How can a small helical binder cover a sheet of greasy side chains while accommodating the polar and charged groups around them? That is the problem posed by this site on Cas2, a CRISPR-associated endoribonuclease from Actinomycetota.

Target sequence: MSLDDVRRYLIAYDVSDDVRRTRVAKKLESYGDRVQYSVFVVDARPAKILRLRAELTDMINQGTDSILFCDLGTLRERASRSLDVIGQGRPITGHGPAIL

Starting minibinder, 83 residues: NEIYLKLVKKSLENVLEEFESETNSKEVKEGGEFVFNKLIEFFEESAEEMEKKGKLTYKNVAKFMKQMKKILSGAFKVAEKNQ

Structure prediction before any mutation:
Amino acid sequence: MSLDDVRRYLIAYDVSDDVRRTRVAKKLESYGDRVQYSVFVVDARPAKILRLRAELTDMINQGTDSILFCDLGTLRERASRSLDVIGQGRPITGHGPAIL
Amino acid sequence: NEIYLKLVKKSLENVLEEFESETNSKEVKEGGEFVFNKLIEFFEESAEEMEKKGKLTYKNVAKFMKQMKKILSGAFKVAEKNQ
Repeated sequence: MSLDDVRRYLIAYDVSDDVRRTRVAKKLESYGDRVQYSVFVVDARPAKILRLRAELTDMINQGTDSILFCDLGTLRERASRSLDVIGQGRPITGHGPAIL
Repeated sequence: NEIYLKLVKKSLENVLEEFESETNSKEVKEGGEFVFNKLIEFFEESAEEMEKKGKLTYKNVAKFMKQMKKILSGAFKVAEKNQ
């Protein structure tokens, strides 16, 4: 199967406004799964993550809100999973962690 | 900058130690340590940028640190689910 460029991201947000926070959470739910309050995991190809970043940027107040993306690397086949539990791939693209 | 890095490392180490004491899985511990190291690298880069913009302050570092602690905690929860 061709999952070689799907990457796992942990995404944490700090959005004080209730309406914006609900919109951010709902957007993240359409991309991935909540892990705990204000933290999501998203498995997606780089292009989809860039789309998510753009959408979230349009929803937040850049002066008061923040969103941290942590790129955990590519997903691995089960045969090589002894290397890690969190997706211990190496970064492949020229984008890195970002805080919005 | 060095003072802030030391503060961030210590704060994240406390989170790391708390979660590692709750698991016997080597894979979960290694996964958490991987995320810890990436967060430190990320902070070093971000702190340099903040300093260039005159925004390397205790308040801004504390906000950043809060988010990093959430990420590290989330990493352990994901790793535990995969066990």

All structures and binding outcomes here are computed rather than measured. Each variant carries one binder mutation and is compared with the parent, the best design so far. Residues belong to the binder unless marked as the target's.

## Variant 1

Problem: Does Phe34 to Ser leave the target bound more firmly?

Solution: No, less firmly, by prediction. Phe34, in helix 2, rests against target Leu72, which a small, polar serine probably cannot cover. The variant has no reliable modelled pose to confirm this.

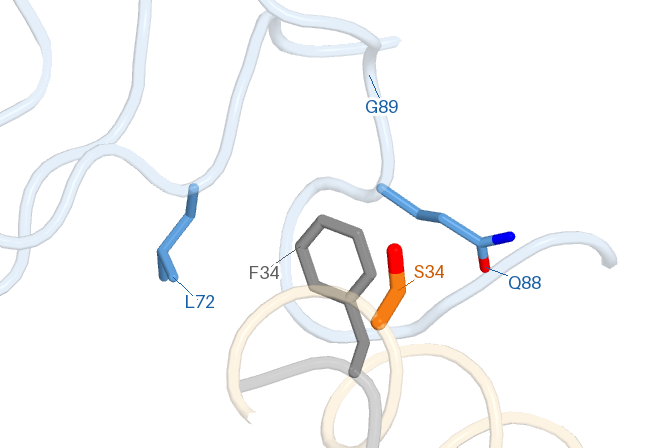
Phe34 to Ser overlaid on the parent's pose, with the old side chain gray, the new one orange, and target Leu72, Gln88 and Gly89 blue. These views use one predicted model apiece and draw its polar contacts as dashes; the text counts only contacts that most of the models share.

## Variant 2

Problem: Does Leu39 to Arg make a better or a worse binder?

Solution: A worse binder is predicted. Leu39, in helix 2, has no consistent target contact, and the variant cannot be placed with confidence, so contacts leave the loss unexplained.

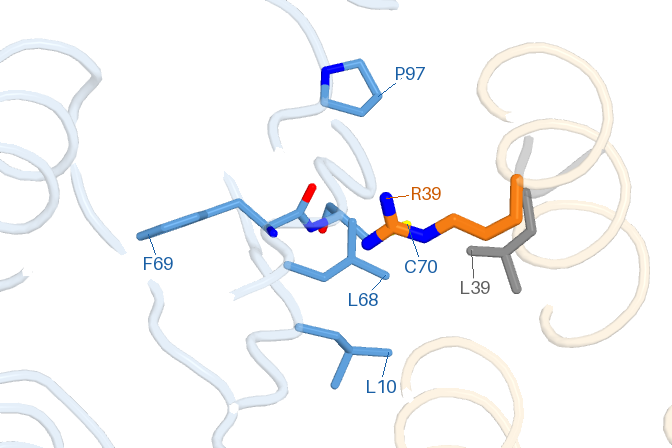
Leu39 to Arg on the parent's pose, near target Leu68, Phe69 and Cys70.

## Variant 3

Problem: Does Ala75 to Glu give the target a stronger partner?

Solution: No, a weaker one is expected. Ala75, in helix 3, grazes target Leu10 and Ile86. The variant's pose is uncertain, but a carboxylate plausibly suits these nonpolar neighbours poorly.

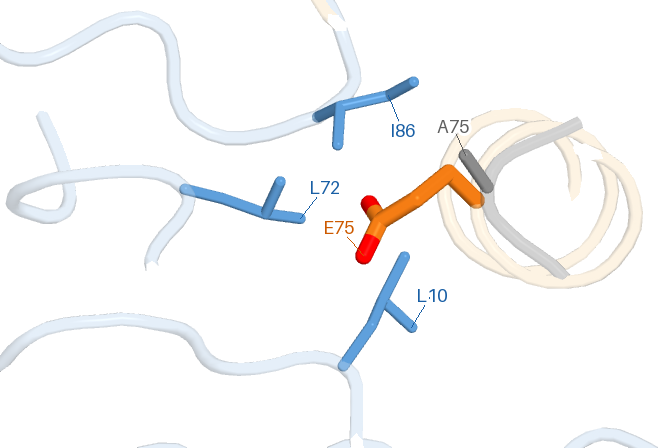
Ala75 to Glu on the parent's pose, near target Leu10, Leu72 and Ile86.

## Variant 4

Problem: Is binding worse or better with Leu39 to Lys?

Solution: Predicted binding is worse, again without a dependable pose. Lysine and arginine both lose here, suggesting that a long, positive side chain fits badly.

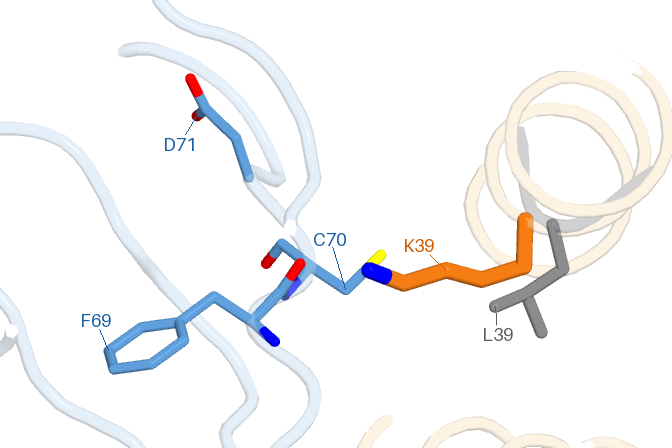
Leu39 to Lys on the parent's pose, near target Phe69, Cys70 and Asp71.

## Variant 5

Problem: Would you expect Phe42 to Ala to destabilise the complex?

Solution: No, predicted stability stays about the same. Phe42, in helix 2, lies against target Leu68, Pro97, Ala98 and Ile99. Alanine gives up these contacts, and Phe64 loses target Ile99, so this patch may contribute less than its size suggests.

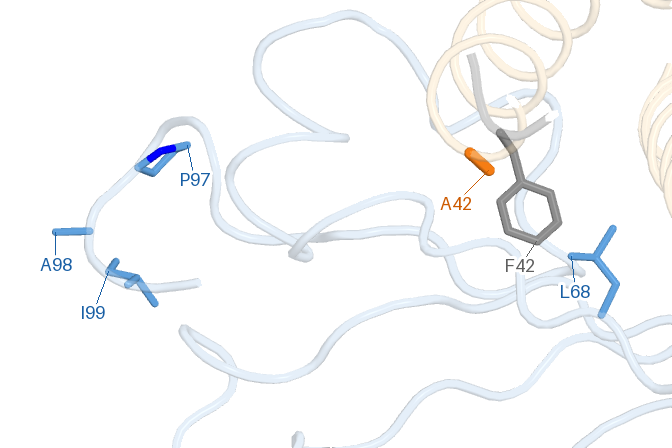
Phe42 to Ala, with target Leu68, Pro97, Ala98 and Ile99.

## Variant 6

Problem: Is the target held more firmly with Ile71 to Val?

Solution: No, about as firmly in the model. The shorter helix 3 side chain keeps target Leu10, Leu68 and Cys70 but loses target Ile11 and Ala12. The pose shifts, and Gln67 also leaves target Ala12. The remaining hydrophobic packing apparently suffices.

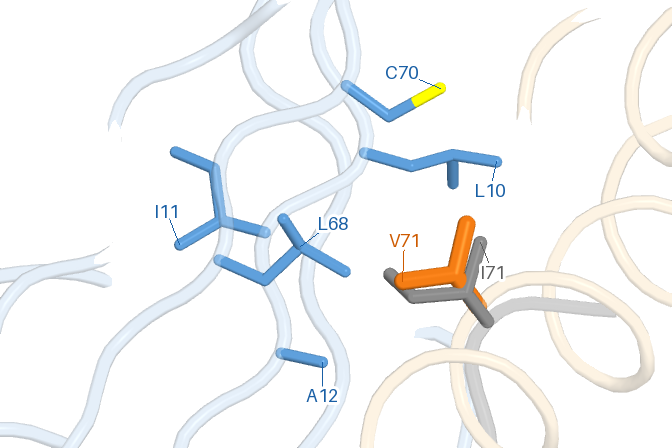
Ile71 to Val, with target Leu10, Ile11, Ala12, Leu68 and Cys70.

## Variant 7

Problem: Does Gly31 to Glu yield a better or a worse binder?

Solution: A far better binder is predicted, and it becomes the parent. Gly31, in helix 2, only brushes target Ile86, whereas glutamate forms a salt bridge with target Arg78. Binder Val35 also gains packing against target Leu72. The charge pair probably helps anchor this helix.

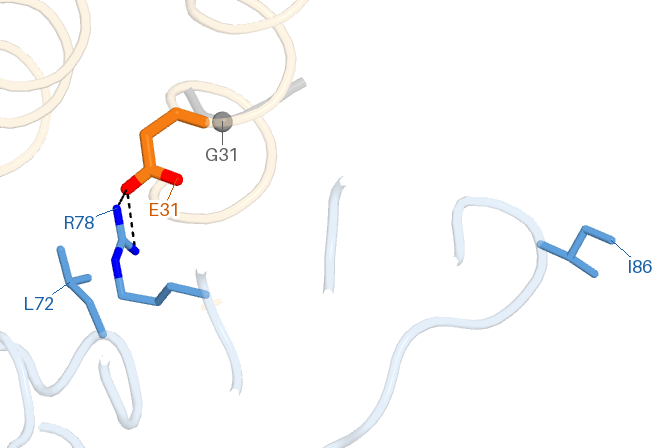
Gly31 to Glu, with target Leu72, Arg78 and Ile86.

## Variant 8

Problem: Does the target gain a stronger partner from Ser46 to Trp?

Solution: No, a roughly equivalent one is predicted. Ser46, in helix 2, makes no lasting target contact, and tryptophan merely skims target Ile99, probably burying little surface.

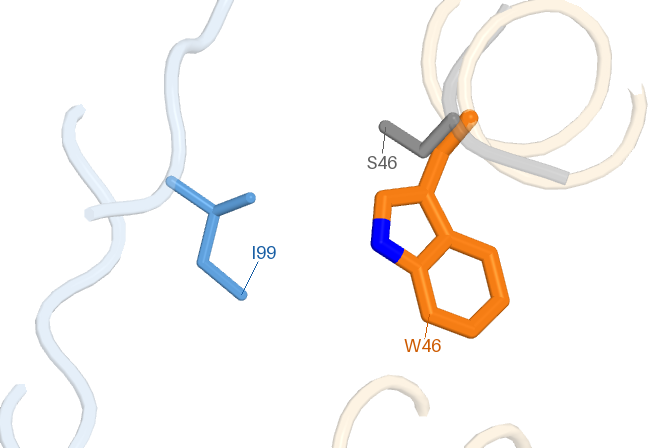
Ser46 to Trp, with target Ile99.

## Variant 9

Problem: Is binding worse or better with Glu31 to Phe?

Solution: Worse, as computed. The ring trades the salt bridge to target Arg78 for packing on target Leu72, which binder Phe34 and Val35 both stop touching. In this parent, the new contact apparently cannot repay those losses.

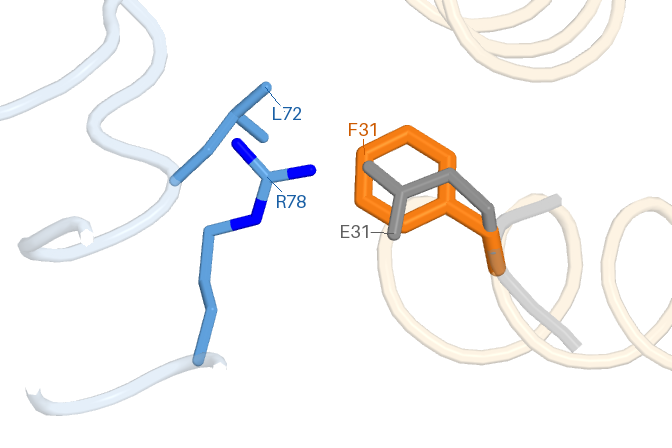
Glu31 to Phe, with target Leu72 and Arg78.

## Variant 10

Problem: Would Lys70 to Asn destabilise the complex?

Solution: Yes, the complex is predicted to be less stable. Lys70, in helix 3, lies on target Ala12 and Val39 and hydrogen bonds to the target's Ser38 and Tyr13 backbone. Asparagine makes only glancing contacts. Gln67 gains target Asp14 but loses target Ala12, and Lys66 loses its salt bridge to target Asp14, so the cost may lie partly beyond position 70.

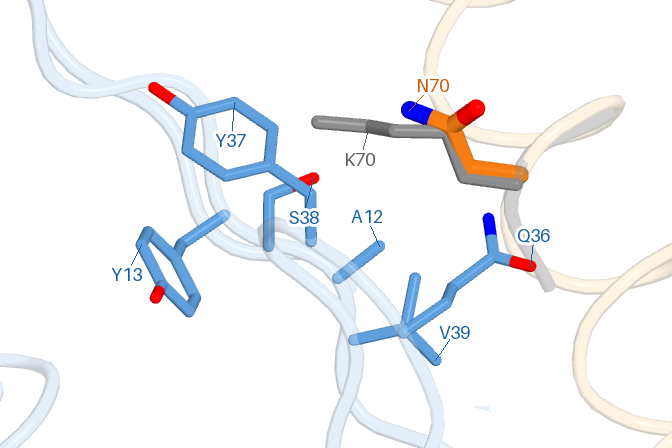
Lys70 to Asn, with target Ala12, Tyr13, Gln36, Ser38 and Val39.

## Variant 11

Problem: Does Val78 to Leu leave the target bound more firmly?

Solution: Yes, more firmly by prediction, and the mutation is carried forward. Both side chains meet target Val35 and Val41 from helix 3, while Lys77 loses target Val35. The contacts alone do not explain the gain, though leucine may fill this nonpolar patch better.

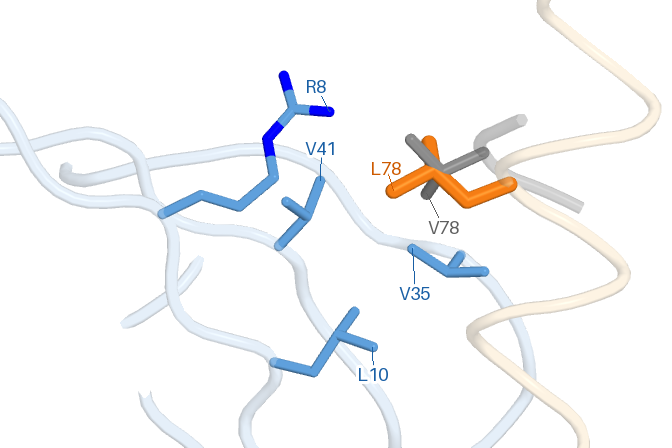
Val78 to Leu, with target Arg8, Leu10, Val35 and Val41.

## Variant 12

Problem: Does Phe34 to Ile make this a better or a worse binder?

Solution: A worse binder, in the model. Phe34 now touches target Leu72 and Arg81. Isoleucine keeps only the arginine, while Lys38 picks up the leucine. Since serine also loses, the ring's reach or shape seems to matter.

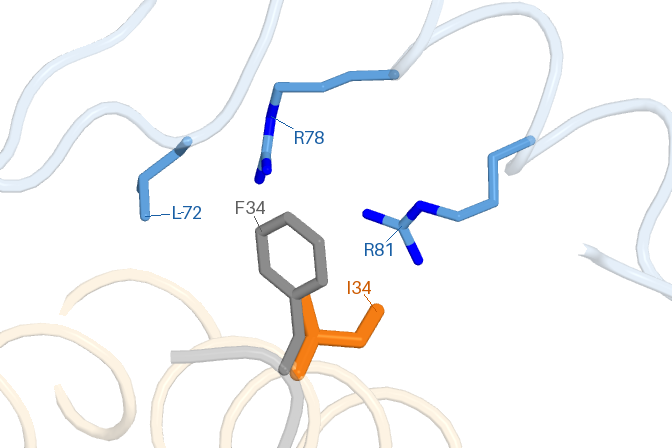
Phe34 to Ile, with target Leu72, Arg78 and Arg81.

## Variant 13

Problem: Does Gln67 to Leu give the target a stronger partner?

Solution: Yes, a stronger partner is predicted, and it becomes the parent. Gln67, in helix 3, hydrogen bonds to the target's Ser66 and Ala12 backbone. Leucine forfeits those bonds, keeps the packing on target Ala12, Tyr13 and Leu68, and extends it to target Ser66, Ile67 and Ile99. Lys66 gains packing on target Asp14, and Lys77 moves from target Gln36 to target Val35. Nonpolar burial probably outweighs the lost bonds.

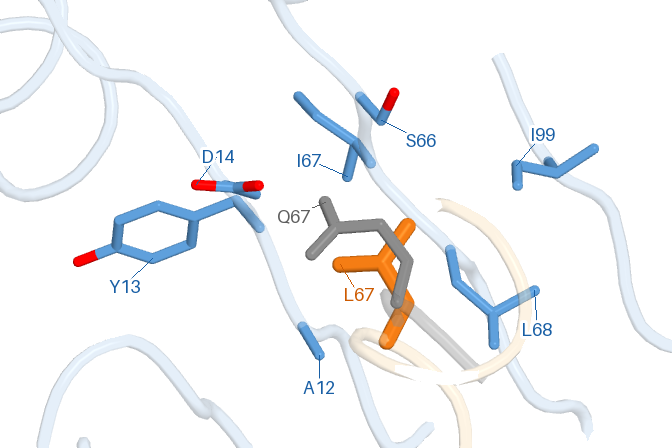
Gln67 to Leu, with target Ala12, Tyr13, Ser66, Ile67, Leu68 and Ile99.

## Variant 14

Problem: Is binding worse or better with Ser73 to Ala?

Solution: Neither; predicted binding is essentially unchanged. Ser73, in helix 3, hydrogen bonds to target Gln36, which alanine hardly reaches. That bond may be worth little more than one to water.

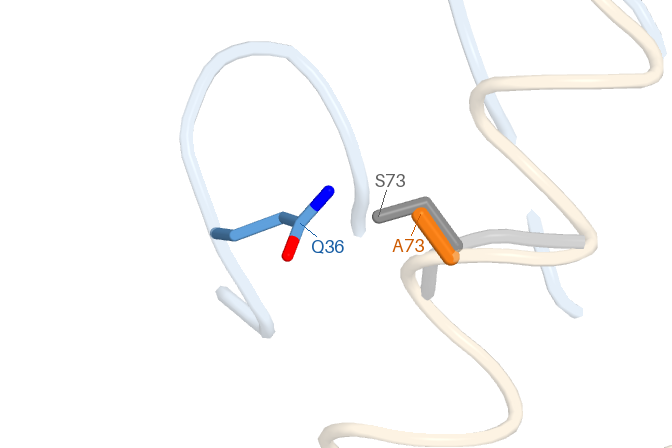
Ser73 to Ala, with target Gln36.

## Variant 15

Problem: Would you expect Lys70 to Tyr to destabilise the complex?

Solution: No, computed stability stays similar. The hydrogen bonds to target Tyr13 and Ser38 disappear, but the ring rests on target Ala12 and Ser38, and Leu67 gains target Asp14. This packing may compensate.

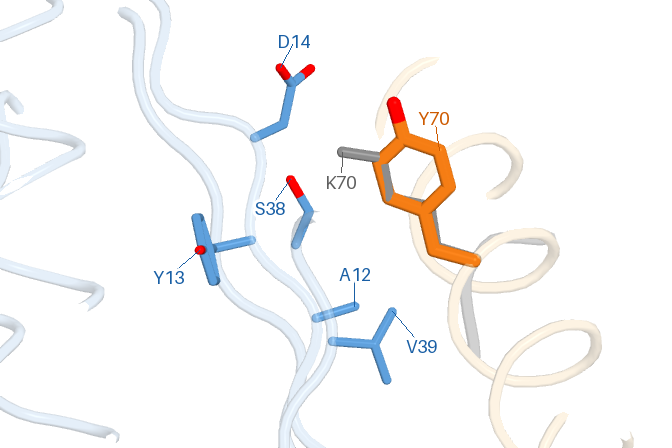
Lys70 to Tyr, with target Ala12, Tyr13, Asp14 and Ser38.

## Variant 16

Problem: In the current parent, does Lys70 to Asn leave the target bound more firmly?

Solution: No, about as firmly, by prediction. Asparagine again loses lysine's hydrogen bonds. Leu67 swaps target Ile67 for target Asp14, Lys77 swaps target Val35 for target Gln36, and Leu78 gains target Arg8. With Leu67 and Leu78 present, the interface seems less dependent on Lys70.

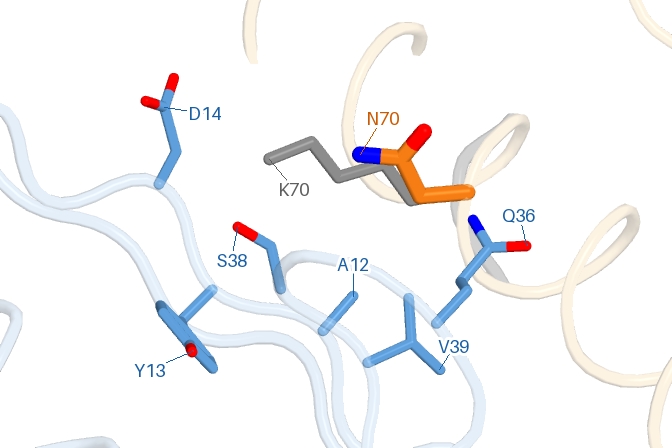
Lys70 to Asn, with target Ala12, Tyr13, Asp14, Gln36 and Ser38.

## Variant 17

Problem: Does binder Val35 to Glu produce a better or a worse binder?

Solution: A far worse binder is predicted. This helix 2 position exchanges packing on target Leu72 for a salt bridge with target Arg78, while Glu31 loses its own bridge to that arginine. The pose shifts: Phe34 leaves target Leu72, Phe42 trades target Ala98 for target Cys70, and Ser46 meets target Pro97. The glutamates probably compete, at the expense of hydrophobic cover.

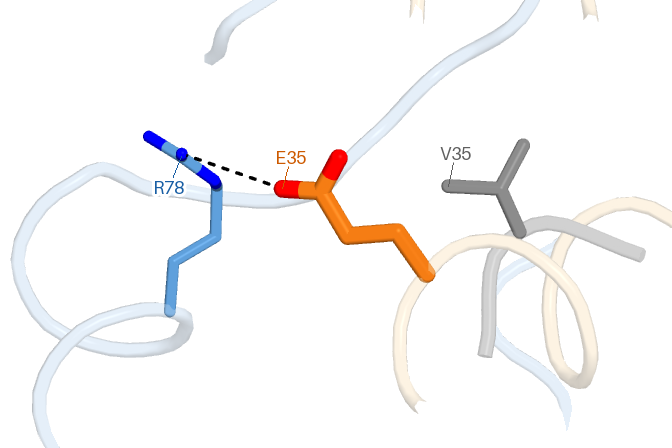
Binder Val35 to Glu, with the parent overlaid on the new pose, beside target Arg78.

## Variant 18

Problem: Does Glu31 to Phe give the target a stronger partner than the current parent?

Solution: No, a comparable one is expected. Salt bridges with target Arg78 and Arg81 give way to packing on target Leu72. This time binder Phe34 and Val35 lose no contacts, which may explain why the exchange is tolerated.

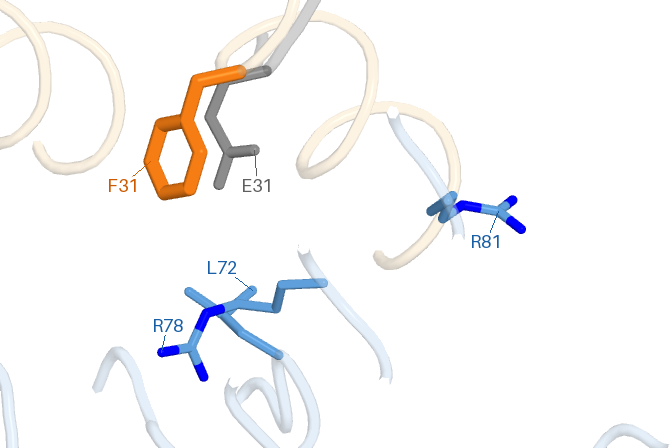
Glu31 to Phe, with target Leu72, Arg78 and Arg81.

## Variant 19

Problem: Would Leu78 to Pro destabilise the complex?

Solution: Yes, a large loss of stability is predicted. Leucine sits against target Val35 and Val41, whereas proline only grazes the former. Lacking a backbone amide hydrogen, proline probably also disturbs helix 3.

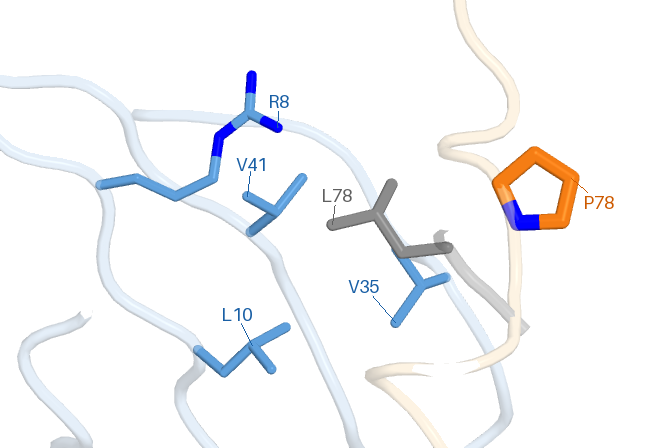
Leu78 to Pro, with target Arg8, Leu10, Val35 and Val41.

## What the target wants

The best design combines Gly31 to Glu, Val78 to Leu and Gln67 to Leu. It has a confidently modelled interface and is predicted to bind far better than the start.

Final sequence: NEIYLKLVKKSLENVLEEFESETNSKEVKEEGEFVFNKLIEFFEESAEEMEKKGKLTYKNVAKFMKLMKKILSGAFKLAEKNQ

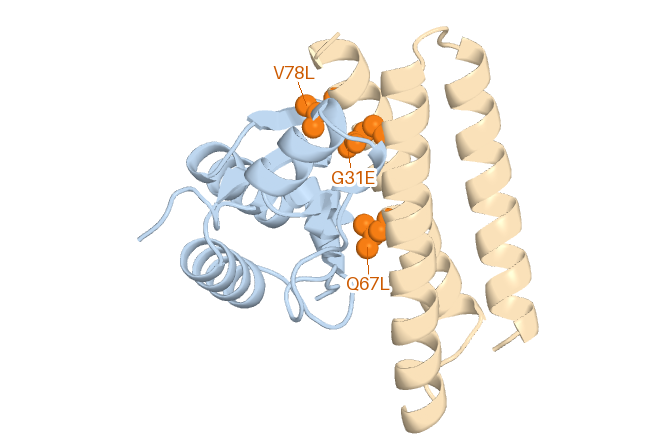
The whole final complex, with the target pale blue, the binder pale orange, and binder Glu31, Leu67 and Leu78 as orange spheres.

On helix 3, the predictions favor aliphatic side chains against the target's sheet: leucine at 67 over target Ala12, Tyr13 and Leu68, leucine at 78 over target Val35 and Val41, and isoleucine or valine at 71. On helix 2, they favor Phe34 and Val35 covering target Leu72, with Glu31 facing target Arg78 and Arg81.

Positions 42, 46 and 73 tolerate the mutations tried. Phenylalanine at 31 and asparagine at 70 are tolerated in the parent carrying both new leucines, but weaken predicted binding in the earlier one. The predictions argue against positive charge at 39, glutamate at 35 or 75, serine or isoleucine at 34, and proline at 78.